Substitutions in a nanobody against a carboxypeptidase regulatory-like domain

The target is a carboxypeptidase regulatory-like domain-containing protein from Pirellulaceae: MLAGCEEAKPGLKGVQGKVTVDGQPAPEGSQVSFNLVGGSYSFTTRTSATGEYSYLPPPQAPLEAGEYEVAVLPPPSQTTTDETGLSIEVKTKGAPKNYGKFSDPKSSGIKATLGGEVITLDIAVET

The starting nanobody, numbered sequentially along its chain, is: QVQLQESGGGLEQPGGSLRLSCATSGVSITLLDMGWYRQAPGKQRELVATFGINGRRYYADFVEGRFTISRDNAKNTVYLQMNGLRPEDTAVYYCHAIRSFYEYQVSVHYWGQGTQVTVSS

All structures and effects described here come from computational prediction, and real binding may differ.

Trial 1 makes two substitutions in the binder's CDR3, F101S and S107Y. F101 rests against target residues P58, Q60 and A61, while S107 shares a backbone hydrogen bond with target T44. The variant's predicted association is strongly disfavored relative to the starting design, which remains the working design. No reliable bound arrangement emerges. Serine gives up a large nonpolar surface and tyrosine may crowd the backbone pairing, but the two effects cannot be separated.

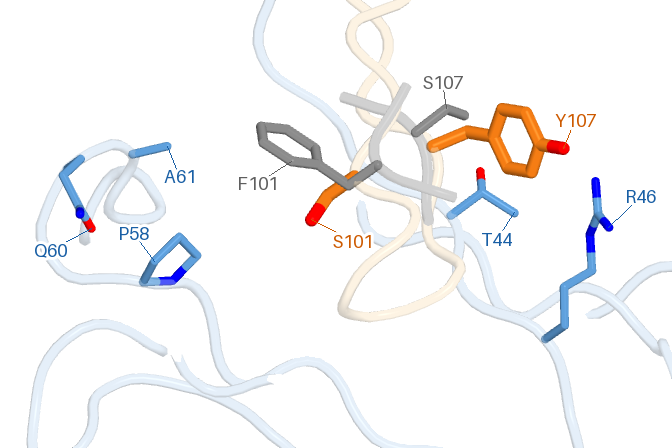
F101S and S107Y near target T44, R46, P58, Q60 and A61, with old side chains gray, new ones orange and target residues blue. These views use one predicted model apiece and draw its polar contacts as dashes; the discussion ignores those that don't recur across predictions.

Trial 2 introduces D33L in CDR1, where the aspartate has no consistent contact with the target. Predicted affinity turns out lower, and the binder can no longer be placed with confidence. The contacts do not explain this, although replacing a charge with a hydrocarbon could disturb the nanobody's own loops.

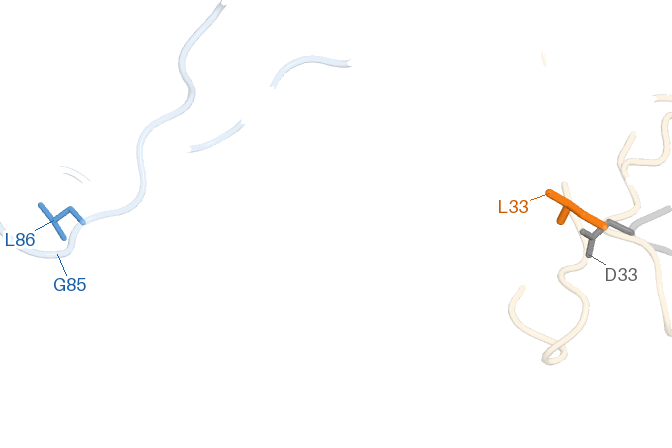
D33L with target G85 and L86.

Trial 3 tests F101N alone, replacing the ring that lies on target P58, Q60 and A61. Affinity is expected to decrease, and the binding mode becomes uncertain. A small polar amide is probably a poor cover for proline and alanine, which offer mostly nonpolar surface.

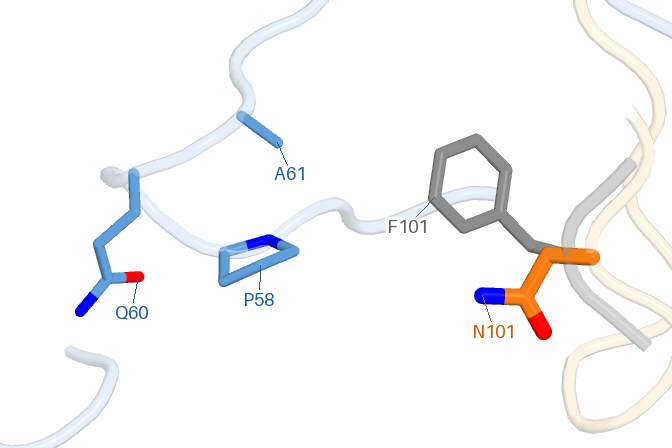
F101N beside target P58, Q60 and A61.

Trial 4 makes Y58F in the binder's CDR2, removing the hydroxyl from a tyrosine with no lasting target contact. The variant shows essentially unchanged binding in the model and is not adopted. Phenylalanine also stays out of steady contact, so the hydroxyl appears dispensable.

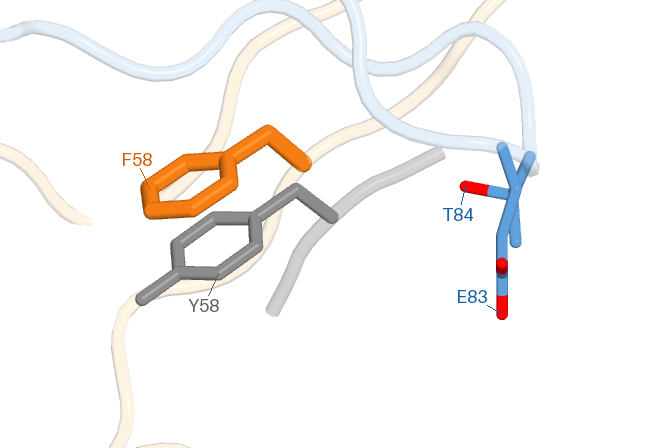
Y58F with target E83 and T84.

Trial 5 combines I53Y in CDR2 with V108W in CDR3. I53 has no regular partner on the target, whereas V108 sits against target Y41. With both installed, the nanobody is predicted to be a much inferior binder. It lacks a well-defined position on the target. Tryptophan may be too large for the space valine occupies, though I53Y could also contribute.

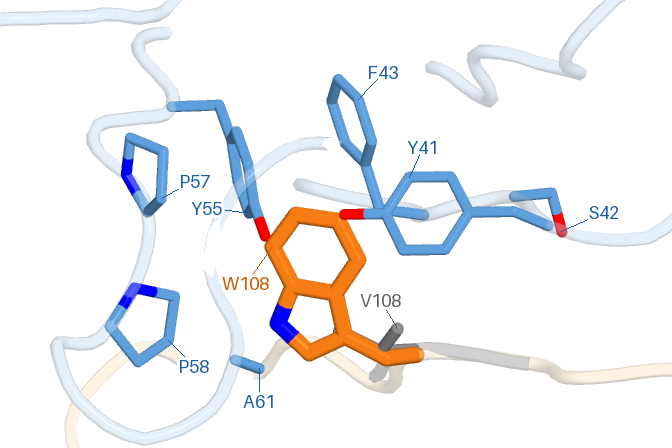
V108W, overlaid on the earlier design's pose, among target Y41, S42, F43, Y55, P57, P58 and A61.

Trial 6 pairs Y58S with F101N, changing the noncontacting CDR2 tyrosine and the phenylalanine on target P58, Q60 and A61. Carrying both, the binder is expected to attach far less firmly. Again no dependable complex is found. F101N is already unfavorable alone, and the larger loss suggests an added cost from Y58S that the contacts leave unexplained.

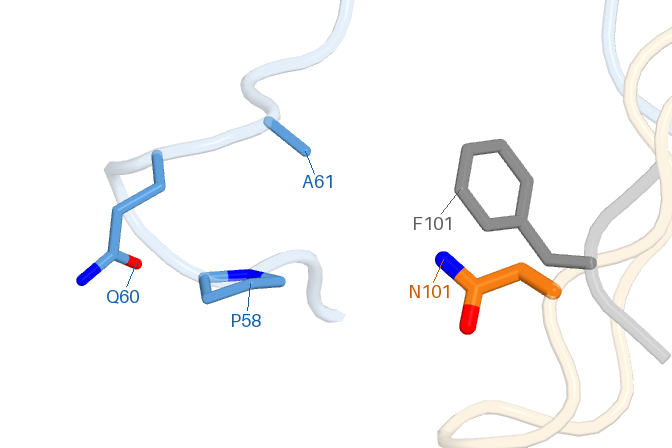
F101N with target P58, Q60 and A61.

Trial 7 makes R99W in CDR3, where the arginine donates a hydrogen bond to the backbone of target Q60. The modelled association is favored over that of the starting sequence, and this variant becomes the working design. W99 lies against both Q60 and A61. A broad, rigid ring probably buries this target loop more effectively than a flexible charged chain, outweighing the lost hydrogen bond.

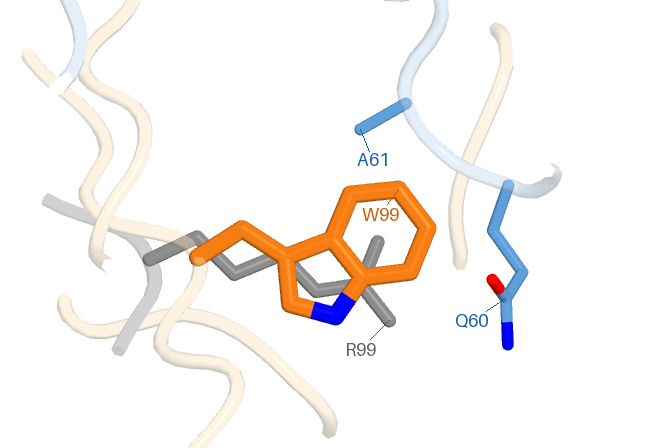
R99W beside target Q60 and A61.

Trial 8 introduces F101Y and S107F, altering the ring over target P58, Q60 and A61 and the serine paired with target T44. Computed affinity turns out much lower, and the placement of the binder is unreliable. Both variants with an aromatic residue at 107 have now fared badly, which suggests that bulk is unwelcome there. Both also alter position 101, however, and the added hydroxyl could carry its own penalty.

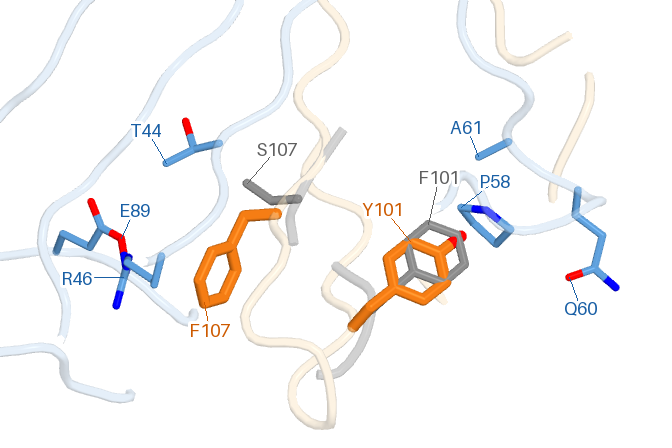
F101Y and S107F near target T44, R46, P58, Q60, A61 and E89.

Trial 9 makes Y58G. In the working design, which now carries W99, this binder tyrosine leans on target T84. Predicted affinity holds about level, and the substitution is not kept. Glycine loses the T84 contact, and a contact between binder D33 and target L86 also disappears. These secondary interactions seem to contribute little.

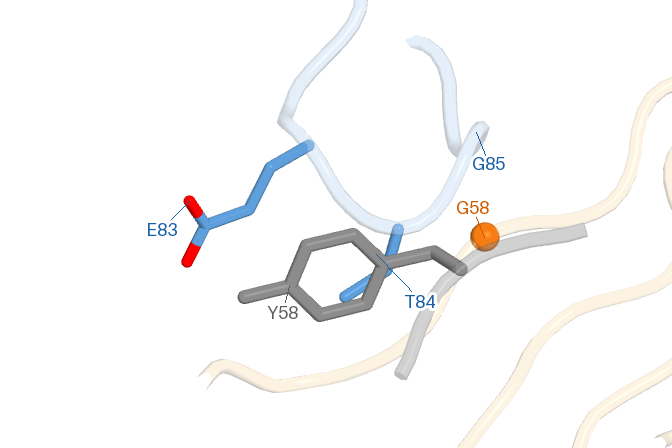
Y58G with target E83, T84 and G85.

Trial 10 combines Y58W with Q105V. Binder Y58 touches target T84, and Q105 in CDR3 only grazes target T44, T45 and R46. The variant shows poorer predicted binding. W58 keeps the T84 contact and V105 forms a hydrogen bond to T45 through its backbone, so the contacts offer no clear cause, and neither substitution can be singled out.

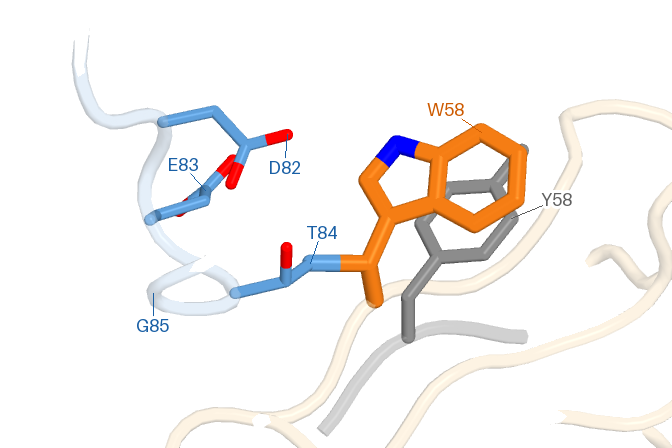
Y58W near target D82, E83, T84 and G85.

Trial 11 makes the reversion W99R together with H109D. W99 covers target Q60 and A61, and H109 pairs backbone to backbone with target S42. With these installed, the nanobody is modelled as a far inferior binder. R99 scarcely reaches Q60, while D109 preserves the S42 bond. Binder D33 and T50 lose contact with target L86, as does binder Y58 with T84. Removing the tryptophan likely explains part of the decline, in keeping with trial 7, and the new charge at 109 may add to it.

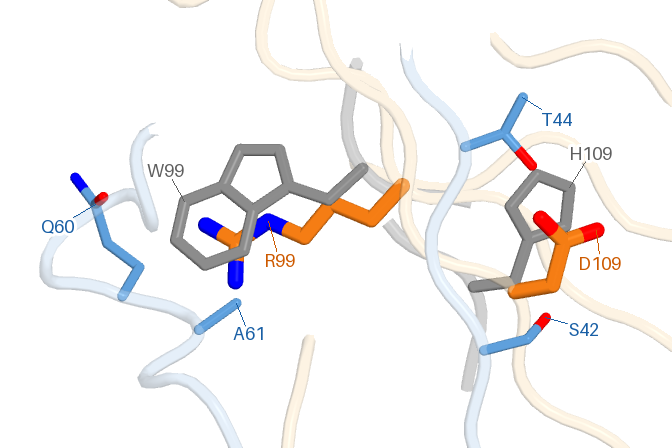
W99R and H109D with target S42, T44, Q60 and A61.

Trial 12 introduces R57T and F101L. R57 in CDR2 has no stable target contact, and F101 lies on target P58, Q60 and A61. The binder is expected to attach more firmly, and both substitutions join W99 in the working design. L101 now rests on target Y55 and P58, and binder V106 gains a contact with target F43, although the D33 and T50 contacts with L86 are lost. Leucine plausibly keeps the nonpolar character that asparagine lacks while fitting better toward Y55. T57 makes no steady contact, but an indirect contribution cannot be excluded.

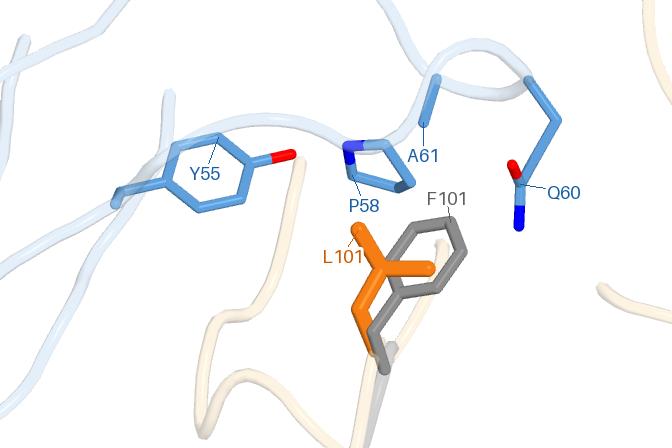
F101L among target Y55, P58, Q60 and A61.

Trial 13 makes V108I and Y110P, changing two CDR3 residues that both lie against target Y41. The predicted association is heavily disfavored relative to the working design, with no trustworthy bound structure. Proline removes an aromatic contact and constrains the backbone between H109 and W111, which hydrogen bond to target S42 and S40. It is the likelier cause, but the extra bulk of isoleucine is not tested separately.

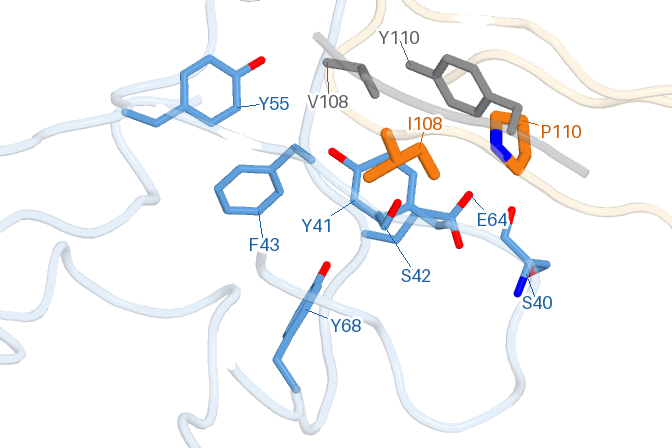
V108I and Y110P, overlaid on the earlier design's pose, with target S40, Y41, S42, F43, Y55, E64 and Y68.

Trial 14 tests V106T, placing a hydroxyl on a CDR3 side chain nestled against target F43, T45 and Y55. Predicted affinity turns out much lower. T106 keeps the Y55 contact and hydrogen bonds to the backbone of target T44, but no longer lies against F43 or T45. Binder L101 gains a contact with target Q60. In this setting, satisfying the hydroxyl appears to come at the expense of close packing.

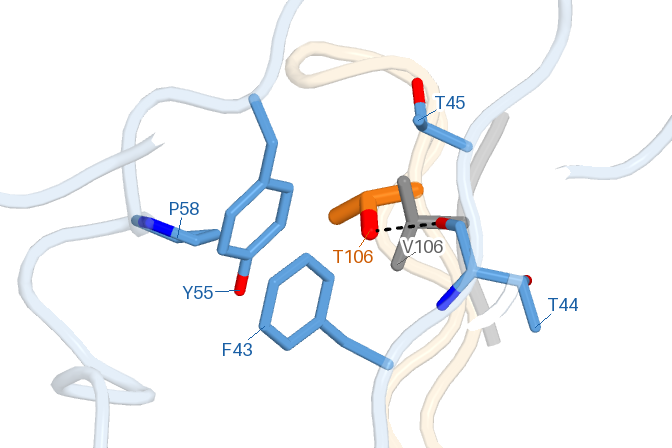
V106T among target F43, T44, T45, Y55 and P58.

Trial 15 combines V106T with S107D, replacing the valine on target F43, T45 and Y55 and the serine paired with target T44. Computed affinity increases over the working design, and both substitutions are kept. T106 now touches all three of valine's partners and hydrogen bonds to T45. D107 retains the backbone bond with T44, while binder Q105 gains backbone hydrogen bonds to target T45 and R46. Since this variant differs from trial 14 only by S107D, the aspartate accounts for the reversal. It may settle the segment in a position that accommodates threonine, perhaps helped by attraction to R46, though no salt bridge is seen. Its effect beside V106 is untested.

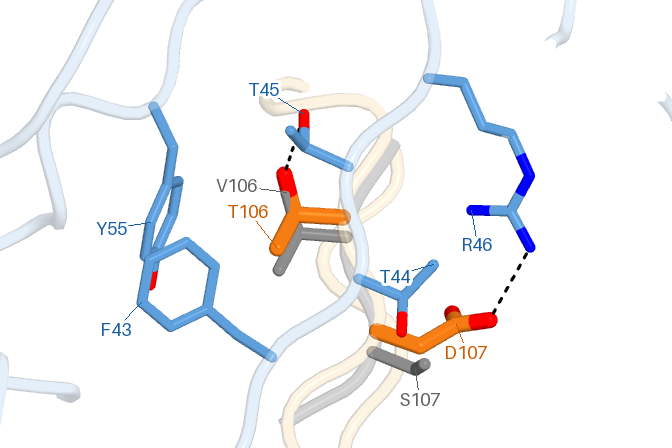
V106T and S107D with target F43, T44, T45, R46 and Y55.

The best design overall carries R57T, R99W, F101L, V106T and S107D. It is predicted to bind far better than the starting nanobody, through a confidently modelled interface, and its sequence is: QVQLQESGGGLEQPGGSLRLSCATSGVSITLLDMGWYRQAPGKQRELVATFGINGRTYYADFVEGRFTISRDNAKNTVYLQMNGLRPEDTAVYYCHAIWSLYEYQTDVHYWGQGTQVTVSS

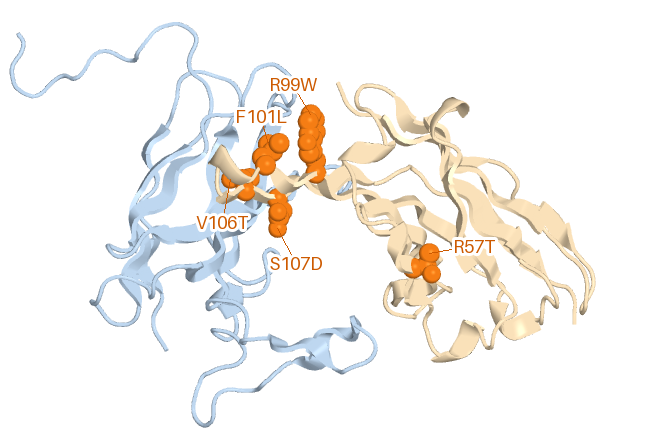
The final complex, with the target pale blue, the binder pale orange and side chains that differ from the start shown as orange spheres.

The predictions favor a binder that runs CDR3 and the adjoining framework alongside target residues S40 to R46. Backbone hydrogen bonds join binder positions 105, 107, 109 and 111 to target R46, T44, S42 and S40, respectively. Nonpolar side chains complete the interface: tryptophan at 99 on target Q60 and A61, leucine at 101 and tyrosine at 104 on Y55 and P58, and valine at 108 and tyrosine at 110 on Y41. Position 106 suits a small branched residue against F43, T45 and Y55, with threonine favored only alongside aspartate at 107.

The predictions argue against small polar residues at 101, leucine at 33 and threonine at 106 beside serine at 107. On the weaker evidence of paired substitutions, they also discourage aromatic residues at 107, larger residues at 108, aspartate at 109 and proline at 110. Contacts from CDR1 and CDR2 to target T84 and L86 appear expendable, and matter less than a CDR3 whose backbone pairing and side-chain packing fit together.